Mutations in a nanobody designed against a cyanobacterial DUF4189 protein

Target, the DUF4189 domain-containing protein from Cyanobacteriota (possibly one domain of it): MLQKLFSKWVVVTALTLPLFGSVHVAKAQNTYGATAYSPTSDATGISWDHATEKEALNAAVAACNQQSGGANDCEPLTSNSNNCGAIAVGKGGAGAGWGDDKAAAEAQALAGCSELEGGSCKIQLSACNN

Starting nanobody, numbered sequentially along the chain: QVQLVESGGGVVQAGGSLRLSCAASGSSFRVNSMAWYRQAPGNVRRLVAAIDFDDGSTNYEDSVRGRFTISRDNAENTVSLQMNSLKPEDTAIYYCNVKAYNKALDFFVLSWGQGTQVTVSS

Predicted starting complex, target first:
Amino acid sequence: MLQKLFSKWVVVTALTLPLFGSVHVAKAQNTYGATAYSPTSDATGISWDHATEKEALNAAVAACNQQSGGANDCEPLTSNSNNCGAIAVGKGGAGAGWGDDKAAAEAQALAGCSELEGGSCKIQLSACNN
Amino acid sequence: QVQLVESGGGVVQAGGSLRLSCAASGSSFRVNSMAWYRQAPGNVRRLVAAIDFDDGSTNYEDSVRGRFTISRDNAENTVSLQMNSLKPEDTAIYYCNVKAYNKALDFFVLSWGQGTQVTVSS
């Protein structure tokens, strides 16, 4: 019985192979997102599913500037890869972060925003990479 | 909580100089960049100068280039603005701005200071 387990049923217990695949070794194809913020207008921007961090940052800034009412002073706040990003705005600034899902990313964005003296934090944008 | 304390504002005659300072304080953060903005009466707040705290690269608005110098002190989380050859058009409230990262909790914050008045008399 022990010898059969070593020879054949150890191979059958290769059902652990699917669990090994669940380690999410989905490397080699990173997808990037970013957030951007206008300090003067409180405009925000978000990007996701970009091939590079630079492309994600540039896309978030561009989206933010389109919402800035001509301020055009949006700057990148954070970037993320293979997960979700979020941005929150409050009195006197913004906070941003990332996480494995939207709720986690939003919690980090609110945590950053809670560092503001003015409070009144509100999630503005969140998005996930594929 | 991140707090910004500006100092060094005041009244000066045209052609004079002032040095603004801003210290960022709070727990568990690393400064990524700091900047000075200004708001003249009846105008929107606009960037004056910014400095990256990692590589020290700077960006200036055209009207202050060659007259103003932004500098950093990474150990004190402090940004300064040396303002030379001041003009009446430089009269404004000057605001400090910080972008900071909390390494322990993996978030960013961007925050304003309270502002300091600079008045340049002719």
């Amino acid at each position: 019985m022990l010898q059969k387990l070593f020879s054949k049923w150890v191979v059958v217990t290769a059902l652990t192979l699917p669990l090994f695949g669940s380690v999410h070794v989905a490397k080699a194809q990173n997808t990037y997102g970013a957030t951007a913020y206008s300090p003067t207008s409180d405009a925000t921007g978000i990007s996701w599913d970009h091939a590079t961090e630079k492309e994600a940052l540039n896309a978030a800034v561009a989206a933010c500037n389109q919402q800035s009412g001509g301020a055009n002073d949006c700057e990148p706040l954070t970037s993320n890869s293979n997960n979700c990003g979020a941005i929150a705005v409050g009195k006197g600034g913004a906070g941003a972060g990332w996480g494995d899902d939207k709720a986690a990313a939003e919690a980090q964005a609110l945590a950053g925003c809670s560092e503001l003296e003015g409070g009144s934090c509100k999630i503005q944008l969140s998005a996930c990479n594929n | 909580q991140v707090q910004l304390v500006e100092s060094g504002g005041g009244v000066v005659q045209a052609g004079g100089s002032l040095r603004l300072s801003c210290a960022a304080s709070g727990s568990s953060f690393r400064v990524n960049s700091m900047a000075w903005y200004r708001q003249a009466p009846g105008n929107v707040r606009r960037l004056v100068a910014a400095i990256d705290f990692d590589d020290g690269s700077t960006n200036y608005e055209d009207s202050v280039r060659g007259r103003f110098t932004i500098s950093r002190d990474n150990a004190e989380n402090t940004v300064s603005l040396q303002m030379n050859s001041l003009k009446p058009e430089d009269t404004a409230i000057y605001y400090c701005n910080v972008k900071a990262y909390n390494k322990a909790l993996d978030f960013f914050v961007l925050s304003w200071g309270q502002g300091t008045q600079v008045t340049v008399s002719s």

All structures and binding effects described here were computed, and none was measured.

The first round introduced p.Leu110Trp and p.Ser111Trp into the nanobody's CDR3, and predicted binding became much weaker. Leu110 had packed against target Tyr37, Pro39, Glu75 and Leu77, with a backbone hydrogen bond to Ala94, while Ser111 only grazed target Gly92 and Leu116. The variant had no reliable pose, perhaps because adjacent indoles were too bulky.

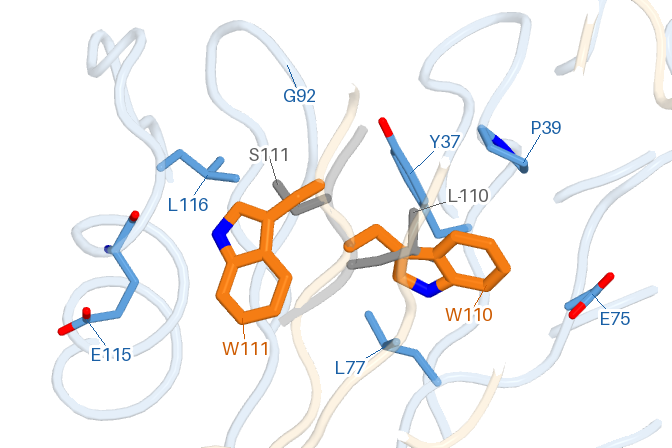
p.Leu110Trp and p.Ser111Trp near target Tyr37, Leu77 and Leu116, with old side chains gray, new ones orange and target residues blue. The close-ups each come from a single predicted structure, whose polar contacts are dashed; the description keeps to bonds found in a majority of the models.

With p.Phe107Leu and p.Phe108Trp in round 2, the modelled interface deteriorated sharply. Binder Phe107 had rested on the target helix at Ala111, Gly112 and Glu115. Binder Phe108 had contacted target strand residues Leu77, Thr78 and Trp98, pairing its backbone with Ala96. The complex could not be placed confidently; tryptophan may have overfilled that strand site.

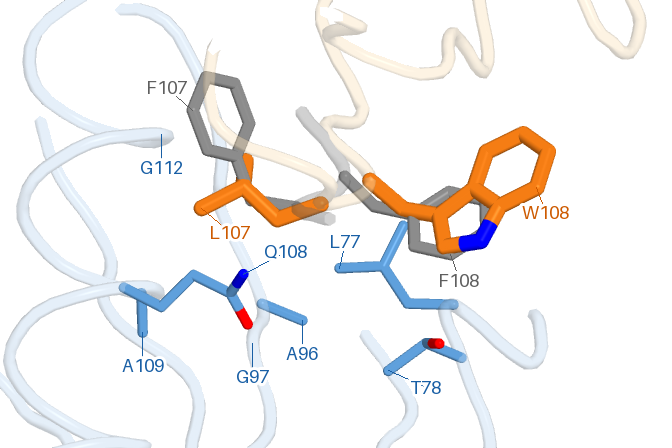
p.Phe108Trp and p.Phe107Leu near target Leu77, Thr78, Ala96 and Gly112.

Round 3 tested p.Phe107Val with p.Phe108Leu, which the model found far less likely to bind. No dependable pose emerged. Both substitutes remained hydrophobic, so hydrophobicity alone seemed insufficient, and the flat ring of binder Phe108 may have mattered.

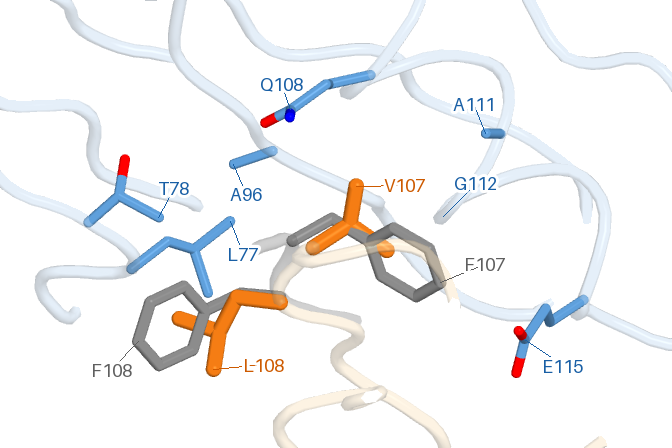
p.Phe108Leu and p.Phe107Val near target Leu77, Thr78, Ala111 and Gly112.

In round 4, p.Phe107Asn and p.Leu110Phe were predicted to weaken binding greatly. A polar amide replaced the ring on the target helix, and a rigid ring replaced the leucine beside target Tyr37. Without a credible pose, their effects could not be separated.

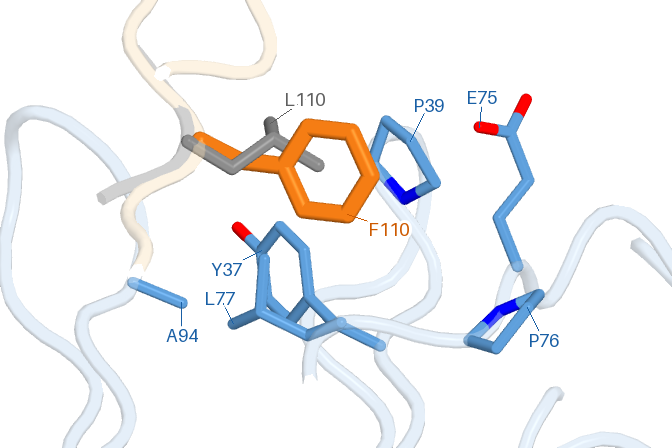
p.Leu110Phe near target Tyr37, Pro39, Glu75 and Leu77.

Round 5 combined p.Leu105Asp and p.Ser111Asp, and the modelled interface deteriorated severely, leaving no settled pose. Binder Leu105 had only brushed target Gln108, and binder Ser111 was similarly peripheral, so lost packing explained little. Repulsion from target Glu115 and Glu117 was one possibility.

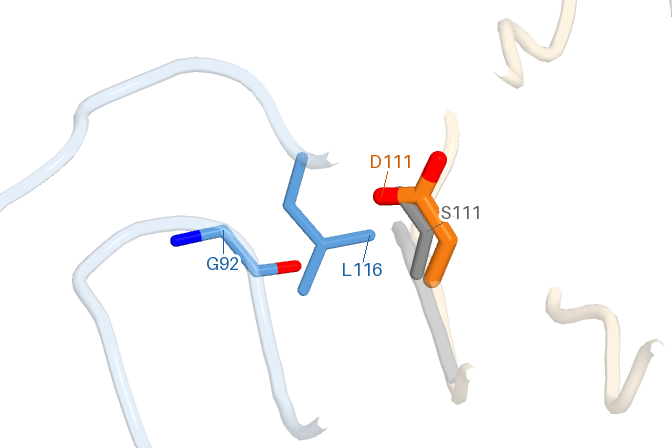
p.Ser111Asp near target Gly92 and Leu116.

The round 6 variant, carrying p.Phe107Trp and p.Leu110Trp, was predicted to bind more weakly. Both tryptophans kept their predecessors' contacts, but binder Gln1 no longer packed on target Glu117, nor binder Trp112 on target Gly92. The extra bulk apparently fitted at a cost elsewhere.

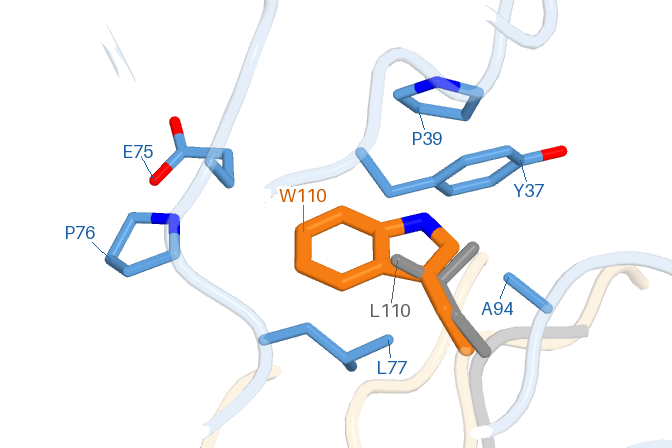
p.Leu110Trp near target Tyr37, Pro39, Glu75 and Leu77.

After p.Lys99Met and p.Tyr101Leu in round 7, binding was far less likely by the model. In CDR3, Lys99 had packed on target Leu77 and hydrogen-bonded to the backbone of target Pro76, while Tyr101 lay against target Trp98. Removing the amine and the aromatic ring together plausibly explained the lack of a reliable pose.

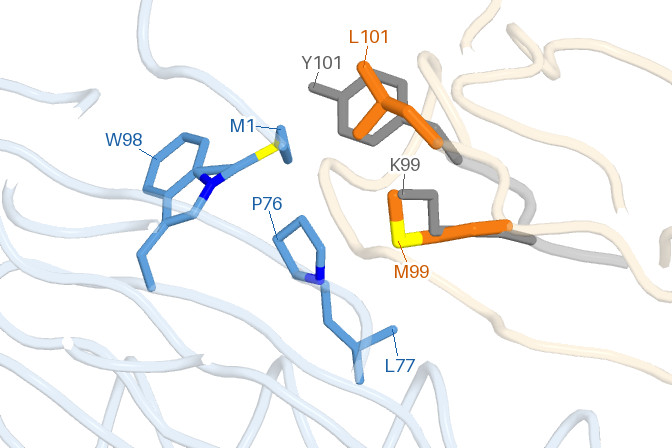
p.Lys99Met and p.Tyr101Leu near target Pro76, Leu77 and Trp98.

Round 8 paired p.Leu105Ile with p.Phe108Leu, giving much weaker predicted binding. The pose was again uncertain. Because the first mutation conservatively changed a marginal residue, losing the binder's Phe108 ring from the target strands was the likelier cause.

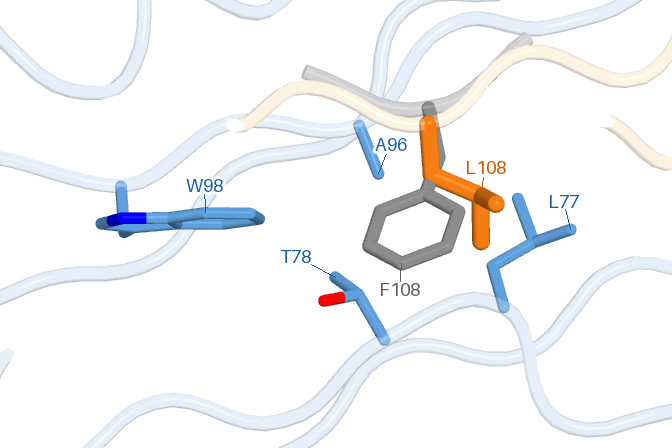
p.Phe108Leu near target Leu77, Thr78, Ala96 and Trp98.

With p.Leu105Phe and p.Val109Glu in round 9, the modelled interface deteriorated markedly. Binder Val109 had packed on target Gly112 and Leu116. Glutamate would have brought charge to this nonpolar patch, close to target Glu115, although no trustworthy pose was available to confirm it.

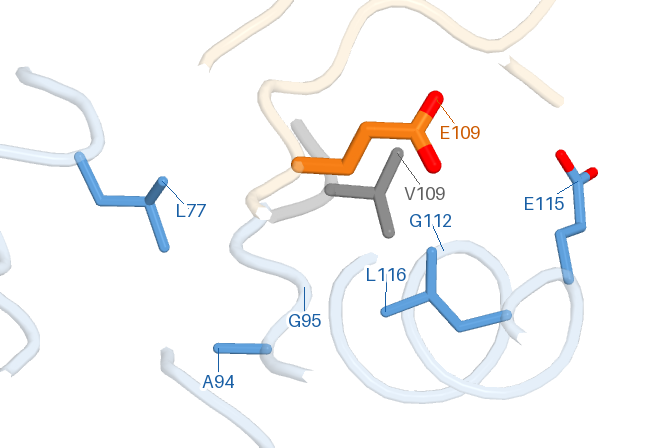
p.Val109Glu near target Gly112, Glu115 and Leu116.

Round 10 introduced p.Lys99Arg and p.Ser111Arg, and the variant was less likely to bind, by the model. Binder Arg99 still packed on target Leu77, but its hydrogen bond went to that residue's backbone instead of Pro76. Binder Arg111 packed on target Leu116 and formed a salt bridge with Glu117, which lost its packing with binder Gln1. The new charge pair thus brought no net benefit.

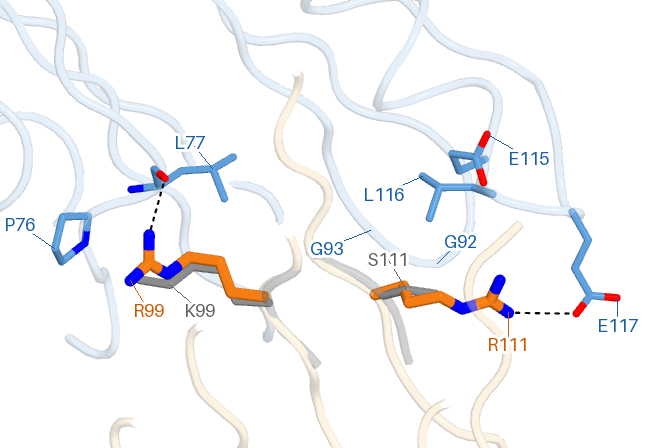
p.Lys99Arg and p.Ser111Arg near target Pro76, Leu77, Leu116 and Glu117.

In round 11, p.Phe107Leu and p.Leu110Asp caused a large fall in predicted affinity, with no convincing pose. Aspartate at binder position 110 would have faced target Glu75 and hydrophobic neighbours, suggesting repulsion and costly burial of charge.

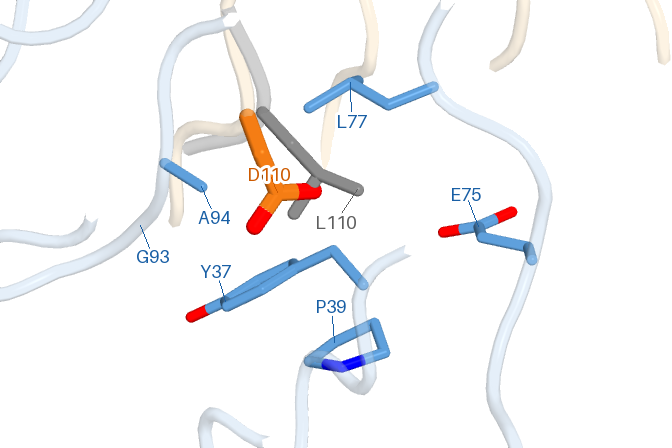
p.Leu110Asp, laid onto the earlier design's pose, near target Tyr37, Glu75 and Leu77.

The round 12 pair, p.Asn97Asp and p.Phe107Val, made binding much less likely by the model and left the pose unresolved. Binder Asn97, in CDR3, had lightly touched target Pro39 and Glu75, so this may have been another unfavorable meeting of acids.

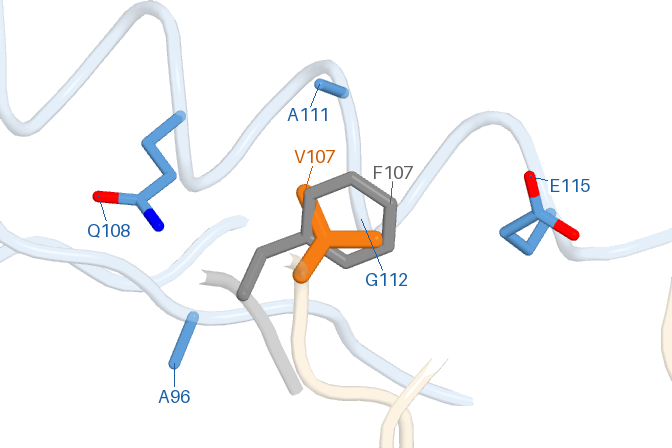
p.Phe107Val near target Ala111, Gly112 and Glu115.

Round 13 tried p.Asn97Thr with p.Tyr101Ile, and the modelled interface deteriorated. Neither new residue held a steady contact, which removed the packing of binder position 101 on target Trp98. Target Pro39 also lost its packing with binder Leu110 and its hydrogen bond from binder Trp112, and target Thr40 parted from binder Arg45. The starting design remained the current lead.

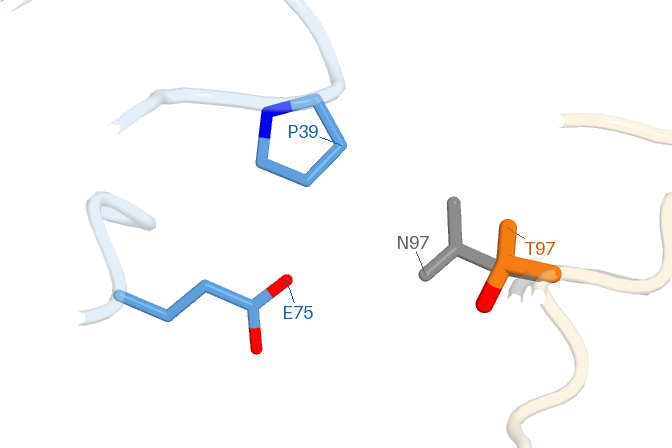
p.Asn97Thr near target Pro39 and Glu75.

In round 14, p.Lys103Ser and p.Leu110Ala gave a variant predicted to bind more tightly. Binder position 103, in CDR3, made no steady contact before or after. Binder Ala110 kept the backbone bond to target Ala94 but packed only on target Tyr37, and binder Lys99 gained a salt bridge with target Glu75. The smaller side chain may have made room for that pairing, though neither mutation was tested alone. Both were carried forward in the current lead.

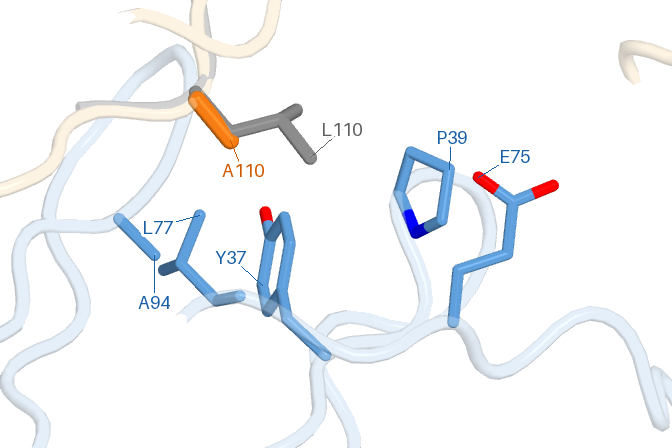
p.Leu110Ala near target Tyr37, Glu75, Leu77 and Ala94.

Round 15 added p.Asn32Ser and p.Phe107Gly, and the modelled interface improved greatly. Binder position 32, in CDR1, had no stable contact either way. Binder Gly107 gave up the helix packing and merely skimmed target Ala96 and Gln108. The pose shifted: binder Gln1 exchanged its bond to target Glu115 for bonds to the backbones of Ser114 and Leu116, and binder Tyr37 left target Pro39 and Thr40. Glycine's small size or flexibility may have let the loop reseat, although its effect was not isolated. This variant became the current lead.

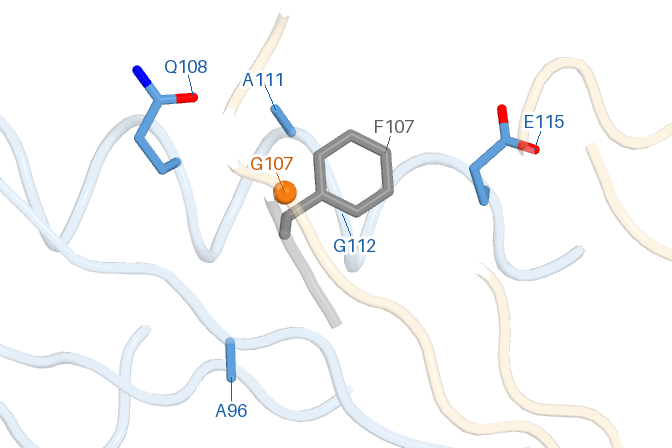
p.Phe107Gly near target Ala96, Gln108, Gly112 and Glu115.

With p.Ser32Gly and p.Ala110Gln in round 16, predicted binding was far weaker than for the current lead, and no reliable pose remained. Binder Ser32 had made no lasting contact, whereas Ala110 had paired its backbone with target Ala94. A longer polar side chain may have crowded that site, or glycine may have loosened CDR1.

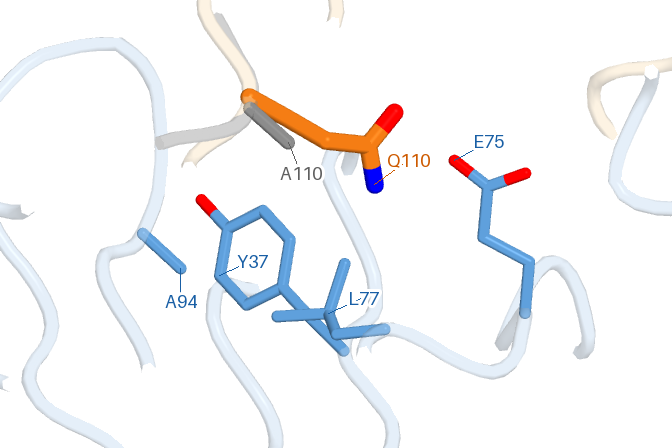
p.Ala110Gln, laid onto the earlier design's pose, near target Tyr37, Glu75, Leu77 and Ala94.

The best design overall came from round 15 and carried p.Asn32Ser, p.Lys103Ser, p.Phe107Gly and p.Leu110Ala. Its interface was modelled confidently, and it was predicted to bind far more tightly than the starting nanobody.

Its sequence was: QVQLVESGGGVVQAGGSLRLSCAASGSSFRVSSMAWYRQAPGNVRRLVAAIDFDDGSTNYEDSVRGRFTISRDNAENTVSLQMNSLKPEDTAIYYCNVKAYNSALDGFVASWGQGTQVTVSS

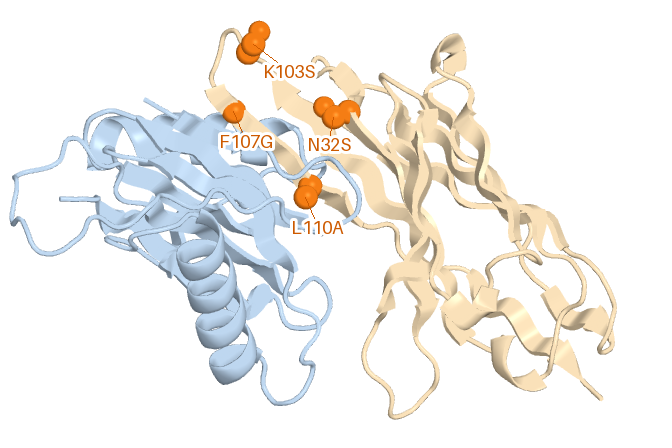
The whole final complex, with the target pale blue, the binder pale orange and side chains that differ from the start as orange spheres.

Overall, the predictions favored a binder whose backbone at positions 108, 110 and 112 paired with target Ala96, Ala94 and Gly92, respectively. Along this stretch, they favored phenylalanine at 108 against target Leu77 and Thr78, and a small hydrophobic residue at 109 against target Gly112 and Leu116. Binder Trp112, never varied, covered target Tyr37, Pro39 and Glu75. On the flanks, the preferred design had lysine at 99 for target Glu75 and an aromatic ring at 101 for target Trp98, while its N-terminus and CDR1 engaged the region around target Glu115.

The predictions also favored very small residues at binder positions 107 and 110, namely glycine and alanine, even though larger ones packed more extensively. Since all mutations came in pairs, individual preferences remained inferences. The changes to avoid, by the model, were bulky or polar residues at 110, replacement of the rings at 101 and 108, and new acidic side chains near the target's glutamates.